Researcher: The target is zinc finger protein 516 from Cacopsylla melanoneura: MYKLLIYKFLITDQSLLNLSPTDDSYVVCQFCKQRIEKVMDLILLHCKTCTQVMRPTVSHKFMCYSCEYYTFDRQSMKTHVRRHTGEKPFKCPYCNHNTSRNYSLKIHVKVMHGLDL

The starting design is a 64-residue minibinder: PPNLTIDEFLDRLFDFYSMNGGLAAIAALEAREEEIMEAIAEHYDADLYRRYFREFLRIFRENQ

Modelled complex:
């Protein structure tokens, strides 16, 4: 499972499907094709409740509307969704770099500035 | 040309980690570091991407 999927998952162009939104007022669910108002709570509710997607295990409680990501944890889905909405709230204190996730900022600061956040 | 930015690379690592059982995912990524870096090197600075890759593994291994 992991060996061939790592290469396909990390390197291939399939991840390009998650690129920029065309309208800032809504997102579109990949499963049901319905428009979801671009409000985090409504997006997360849809990721939990969409009937057009299979949820084969308890870990599939939240299914991302835009890519293959899934999780049982609401907060994890919330932080993941920022990748698709373009929100980058984590600001580097040493340069103009911003990230959508806290760990991405920590890694950036360590690699590029040699410091620990 | 491909547009695999560092941030997108880290997001893909996290997606893999989250969907594949955490610790098992870290072990799988570690085992295949050279294969991943060879593919990265076709279009990107493999030395820079390796530094990000290793720091990702370090942080998420400690979060077990």
């Amino acid at each position: 499972m992991y060996k061939l999927l790592i290469y396909k998952f990390l390197i291939t162009d399939q991840s390009l499907l998650n690129l920029s939104p065309t309208d800032d007022s809504y997102v579109v669910c990949q499963f049901c094709k319905q428009r979801i108002e671009k409000v985090m709570d409504l997006i997360l509710l849809h990721c939990k409740t969409c009937t057009q997607v299979m949820r084969p295990t308890v870990s599939h409680k939240f299914m991302c509307y835009s890519c293959e990501y899934y999780t049982f944890d609401r907060q994890s889905m919330k932080t993941h969704v920022r990748r698709h909405t373009g929100e980058k709230p984590f600001k580097c204190p040493y340069c103009n770099h911003n990230t959508s996730r806290n760990y991405s900022l920590k890694i950036h600061v360590k690699v590029m500035h040699g410091l620990d956040l | 040309p491909p547009n695999l930015t560092i941030d997108e690379f880290l997001d893909r690592l996290f997606d893999f980690y989250s969907m594949n059982g955490g610790l098992a995912a870290i072990a799988a990524l570690e085992a295949r570091e050279e294969e991943i870096m060879e593919a990265i090197a076709e279009h990107y600075d493999a030395d820079l991407y390796r530094r990000y890759f290793r720091e990702f593994l370090r942080i998420f291994r400690e979060n077990q």

Where do they meet?

Modeller: Binder helix 1 reaches the target's basic Arg83 and Arg101 and spans two hydrophobic patches. Helix 2 shares the patch around target Ile6 and Leu10, and helix 3 the one around target Tyr103 and Ile107. However plausible, these structures and all the binding effects are computed, not measured.

Researcher: Each candidate makes replacements in the best binder so far, the reference. Suppose I claim Phe60His binds better than the start. Do you agree?

Modeller: I disagree; it is predicted to bind worse. Either ring at this helix 3 position rests on target Tyr103, and the backbone of binder Leu10 gains a hydrogen bond to that tyrosine. Perhaps the more polar histidine makes a poorer packing partner.

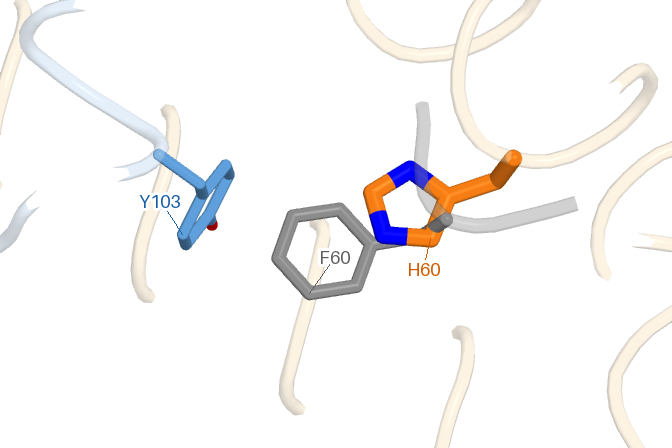
Binder Phe60His beside target Tyr103, with the old side chain gray, the new one orange and target residues blue. Only one of the repeated predictions is pictured each time, with dashes for its possible hydrogen bonds; the text counts only contacts that most of the models share.

Researcher: Would Leu10Tyr raise or lower binding relative to the reference?

Modeller: Lower it sharply, the prediction says. The helix 1 leucine sits against target Ser104 and Ile107, whereas with tyrosine no reliable binding arrangement emerges. The bulky ring may not fit, though there are no new contacts to judge from.

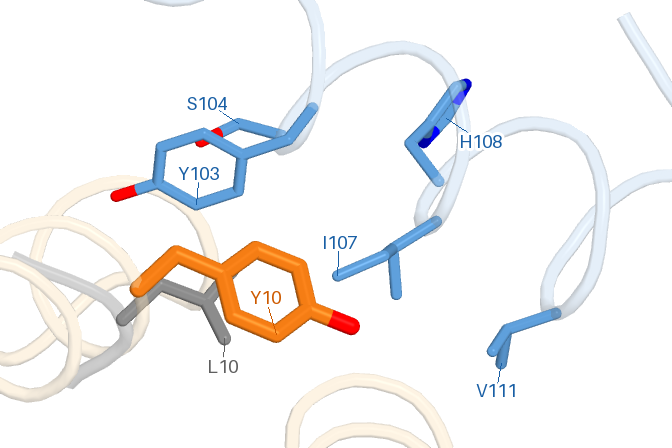
Binder Leu10Tyr among target Tyr103, Ser104, Ile107, His108 and Val111.

Researcher: What does Ala24Pro do to binding?

Modeller: Predicted binding strengthens, and this becomes the reference. The helix 2 alanine only grazes target Tyr2, and proline has no lasting contact. The binder shifts, bringing its Ile6 against target Ser104 and Ile107 while losing some packing on the other patch. Proline's rigid backbone may act indirectly.

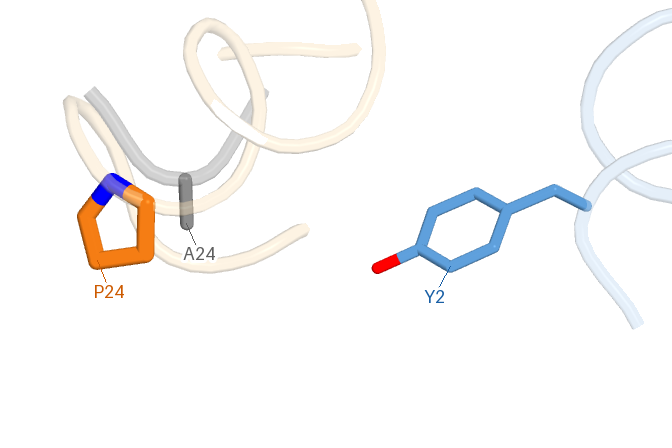
Binder Ala24Pro with target Tyr2.

Researcher: I wonder whether Asp11Glu makes a weaker binder.

Modeller: Not weaker, just about equivalent as modelled, so aspartate stays. In helix 1, it forms salt bridges with target Arg83 and Arg101. The longer glutamate keeps only the Arg101 bridge but hydrogen-bonds to target Ser100. As the binder moves, its Glu8 pairs with target Arg83, possibly compensating.

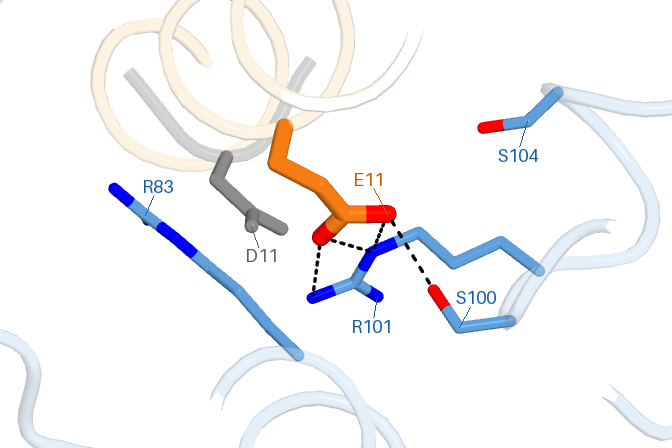
Binder Asp11Glu with target Arg83, Ser100, Arg101 and Ser104.

Researcher: Is Arg32Ile likely to strengthen binding?

Modeller: Yes, a large gain is predicted, and it is carried forward. The helix 2 arginine leans on target Tyr2; isoleucine, with the binder repositioned, meets target Lys3, Ile6 and Tyr7. A compact hydrophobic side chain probably suits this surface better than a positive charge near a lysine.

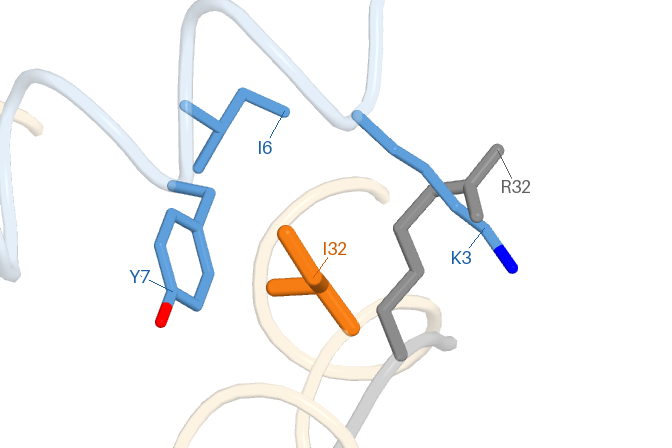
Binder Arg32Ile with target Lys3, Ile6 and Tyr7, the old binder overlaid on the new pose.

Researcher: My claim is that Arg51Tyr improves on the reference. Agree or disagree?

Modeller: Disagree; computed binding is worse. Both helix 3 side chains touch target Val111, but only arginine hydrogen-bonds to its backbone. Losing that bond, along with packing on target Met1 elsewhere, may account for the drop.

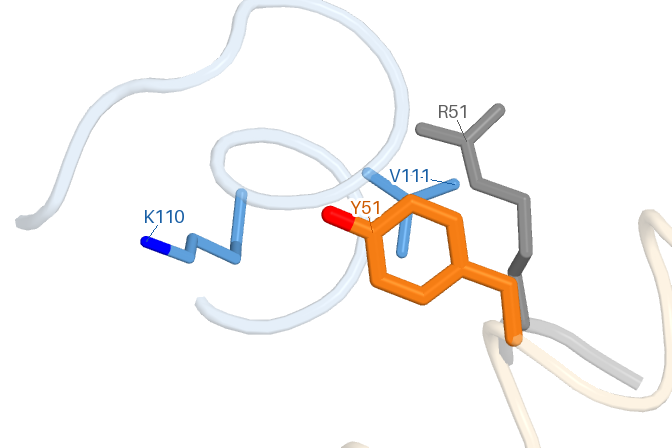
Binder Arg51Tyr beside target Lys110 and Val111.

Researcher: Should Glu35Phe + Tyr52Met raise or lower binding?

Modeller: Neither; it is expected to stay about level, and the pair is not kept. In helix 2, phenylalanine trades a salt bridge with target Lys3 for packing against it. In helix 3, methionine retains target Val111 and Met112 but loses Ile107 and His108. Their separate effects could be small or could cancel.

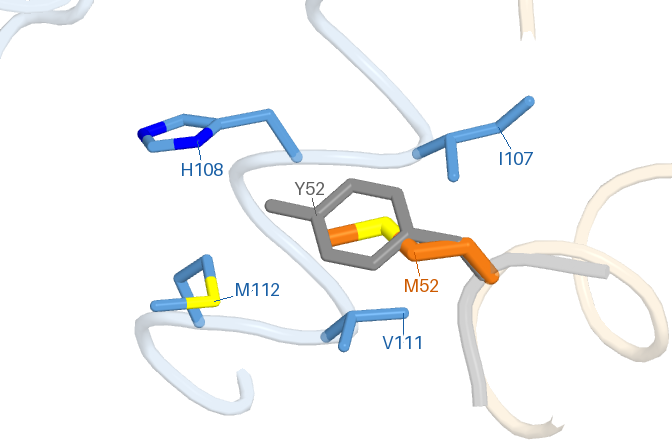
Binder Tyr52Met with target Ile107, His108, Val111 and Met112.

Researcher: What consequence does Glu8Phe have?

Modeller: Modelled binding becomes far weaker. This helix 1 position gives up its salt bridge with target Arg83 to lie against target Leu16. Binder Asp7 and Arg12 lose hydrogen bonds too. The new hydrophobic contact apparently cannot repay those polar losses.

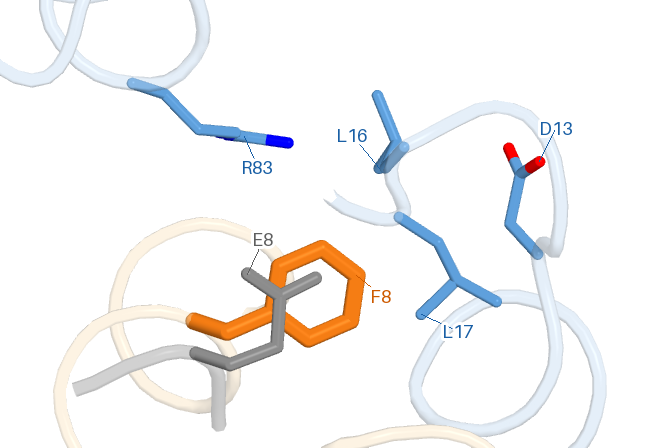
Binder Glu8Phe with target Asp13, Leu16, Leu17 and Arg83.

Researcher: Can you tell me whether Ser18Asp weakens binding?

Modeller: It is predicted to strengthen it, in fact, and joins the reference. Aspartate keeps this helix 1 position's hydrogen bond to target Tyr69 and adds packing against it, while binder Phe14 reaches target Ile107. Negative charge may also suit the nearby target Arg101.

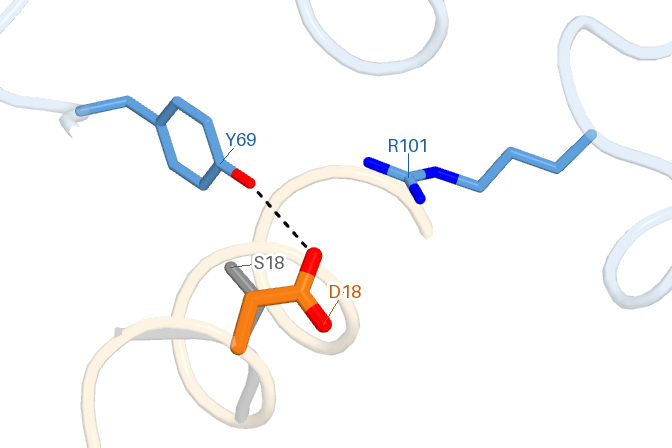
Binder Ser18Asp beside target Tyr69 and Arg101.

Researcher: Is Phe14Trp + Phe56Asp likely to tighten binding?

Modeller: No, the prediction is weaker binding. In helix 1, tryptophan keeps target Arg101 and Tyr103 but loses Ser104 and Ile107. In helix 3, aspartate still touches target Ile107, setting a charge against a hydrophobic side chain. Either replacement could be responsible.

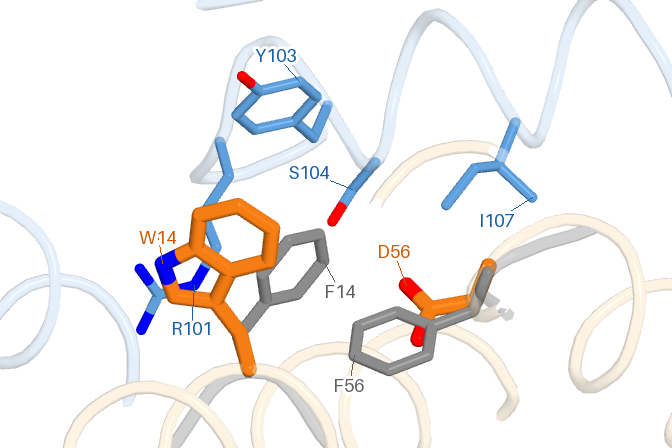
Binder Phe14Trp + Phe56Asp with target Arg101, Tyr103, Ser104 and Ile107.

Researcher: Say I claim Leu10Lys binds better than the reference. Do you agree?

Modeller: I disagree; it is computed to be about equal, so leucine stays. Lysine exchanges packing on target Ser104 and Ile107 for hydrogen bonds to that serine's side chain and backbone. A flexible chain may fit where tyrosine's ring does not.

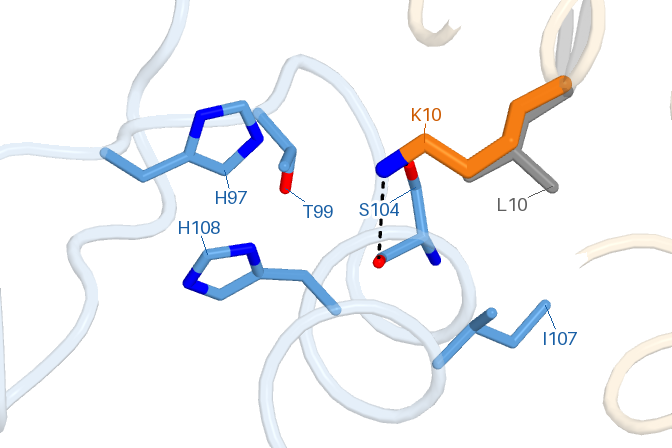
Binder Leu10Lys among target His97, Thr99, Ser104, Ile107 and His108.

Researcher: Would Glu35Leu move binding up or down?

Modeller: Neither, by prediction, and the reference stands. Helix 2 loses its salt bridge to target Lys3 and gains contact with target Tyr7, seemingly an even trade.

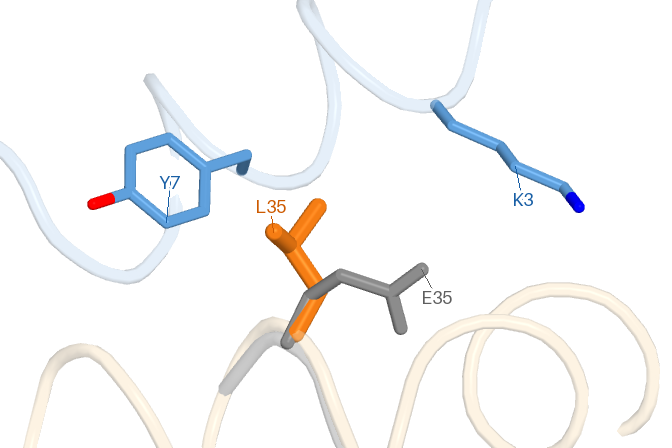
Binder Glu35Leu beside target Lys3 and Tyr7.

Researcher: How does Phe56Met affect binding?

Modeller: Predicted binding is essentially unchanged, so phenylalanine remains. Both side chains reach from helix 3 to target Ile107, suggesting that this contact does not need an aromatic ring.

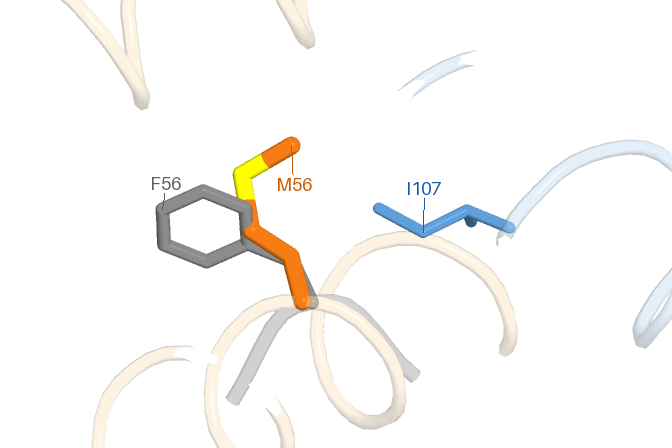
Binder Phe56Met beside target Ile107.

Researcher: I wonder if Arg12Thr + Phe60Val gives a weaker binder.

Modeller: A stronger one, as modelled, and both are carried forward. In helix 1, arginine hydrogen-bonds to the backbone of target Leu10 and Thr12 but lies near the like charge of target Arg83. Threonine instead hydrogen-bonds to Arg83 and rests on target Phe9. Valine drops a marginal contact with target Tyr103, and the binder shifts, its opening loop meeting target Asp13. Relief of repulsion is plausible, but neither replacement is isolated.

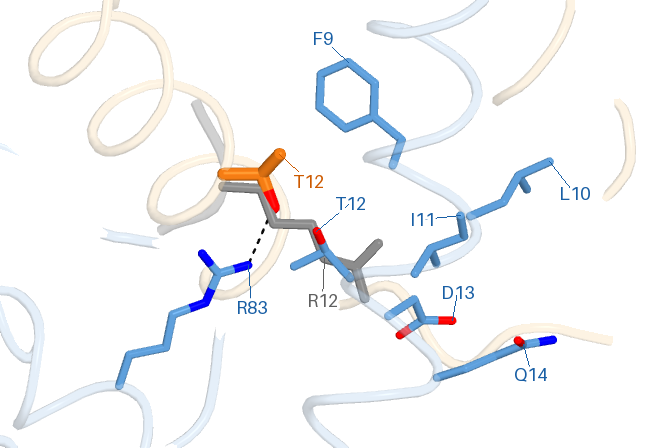
Binder Arg12Thr with target Phe9 through Gln14 and Arg83.

Researcher: Is Thr12Arg + Met19Gln likely to strengthen binding?

Modeller: No, it is expected to weaken it greatly. Arginine returns to target Leu10, giving up threonine's contacts with target Phe9 and Arg83. Further along helix 1, methionine lies against target Tyr69 and Tyr70, whereas glutamine only brushes Phe9 and Tyr69. The binder moves and its loop releases target Asp13. Both replacements may contribute.

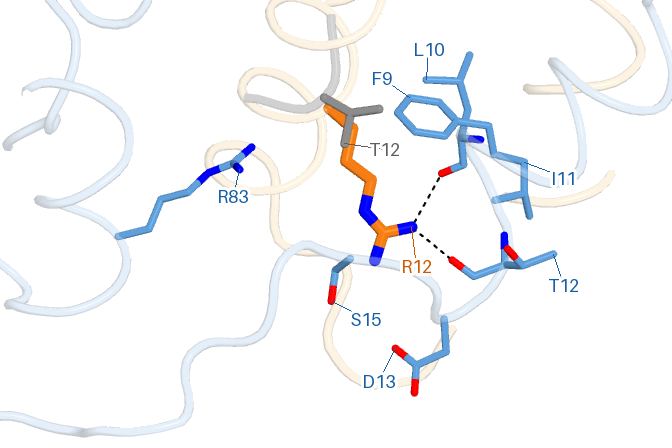
Binder Thr12Arg with target Phe9 through Asp13, Ser15 and Arg83.

Researcher: Take the claim that Asp15Thr beats the reference. Agree or disagree?

Modeller: Disagree; predicted binding is far worse. This helix 1 aspartate forms salt bridges with target Arg83 and Arg101 and a hydrogen bond with target His80. Neutral threonine keeps only the packing on target Tyr69, and the loop's contacts with target Asp13 also go. The carboxylate appears to anchor this region.

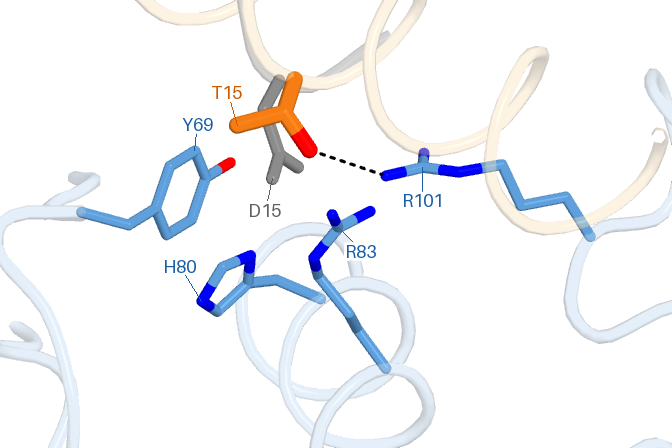
Binder Asp15Thr among target Tyr69, His80, Arg83 and Arg101.

Researcher: Relative to the reference, would Met19Phe raise or lower binding?

Modeller: Lower it, according to the prediction. Both side chains meet target Tyr69 and Tyr70, so the local contacts do not explain it. Elsewhere, binder Asp7 and Glu8 lose salt bridges to target Lys88 and Arg83, hinting that the rigid ring is harder to accommodate.

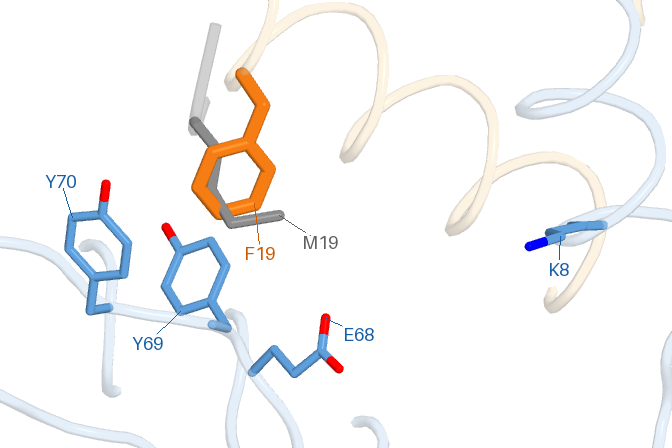
Binder Met19Phe with target Lys8, Glu68, Tyr69 and Tyr70.

Researcher: Which design comes out best overall?

Modeller: The one carrying Arg12Thr + Ser18Asp + Ala24Pro + Arg32Ile + Phe60Val. It is predicted to bind far better than the start, with a confidently modelled interface. Its sequence is: PPNLTIDEFLDTLFDFYDMNGGLPAIAALEAIEEEIMEAIAEHYDADLYRRYFREFLRIVRENQ

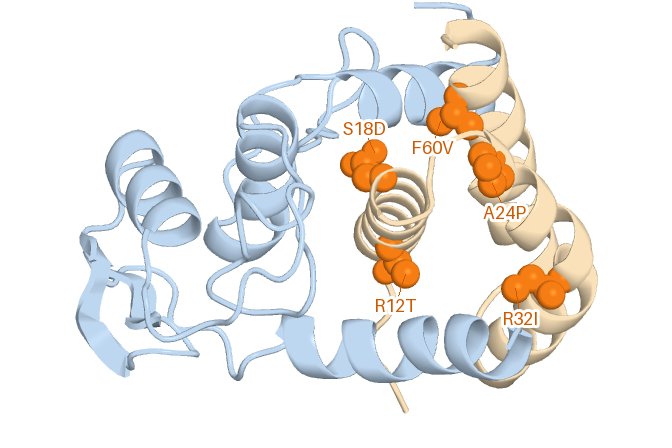
The whole final complex, with the target pale blue, the binder pale orange and side chains that differ from the start as orange spheres.

Researcher: What does this target want from a binder?

Modeller: The predictions favor an acidic helix 1, with binder Glu8, Asp11 and Asp15 facing target Arg83 and Arg101. They also favor binder Asp18 on target Tyr69, and a flexible hydrophobic side chain, Met19, against target Tyr69 and Tyr70.

Hydrophobic packing flanks that charged centre. Binder Ile32 ends up against target Tyr2 and Leu5, while binder Leu10, Phe14, Tyr52 and Phe56 gather around target Ile107, with binder Arg51 hydrogen-bonding to the target backbone nearby. Binder Pro24 is favored without steady contact, and Thr12 and Val60 are supported as a pair. The binder tolerates lysine at 10, glutamate at 11, leucine at 35 and methionine at 56.

The predictions argue against removing the binder's acids at 8 or 15, or placing tyrosine at 10 or 51, phenylalanine at 19 or histidine at 60. Less certainly, since the evidence comes from paired replacements, they discourage positive charge beside target Arg83 and an acid against target Ile107.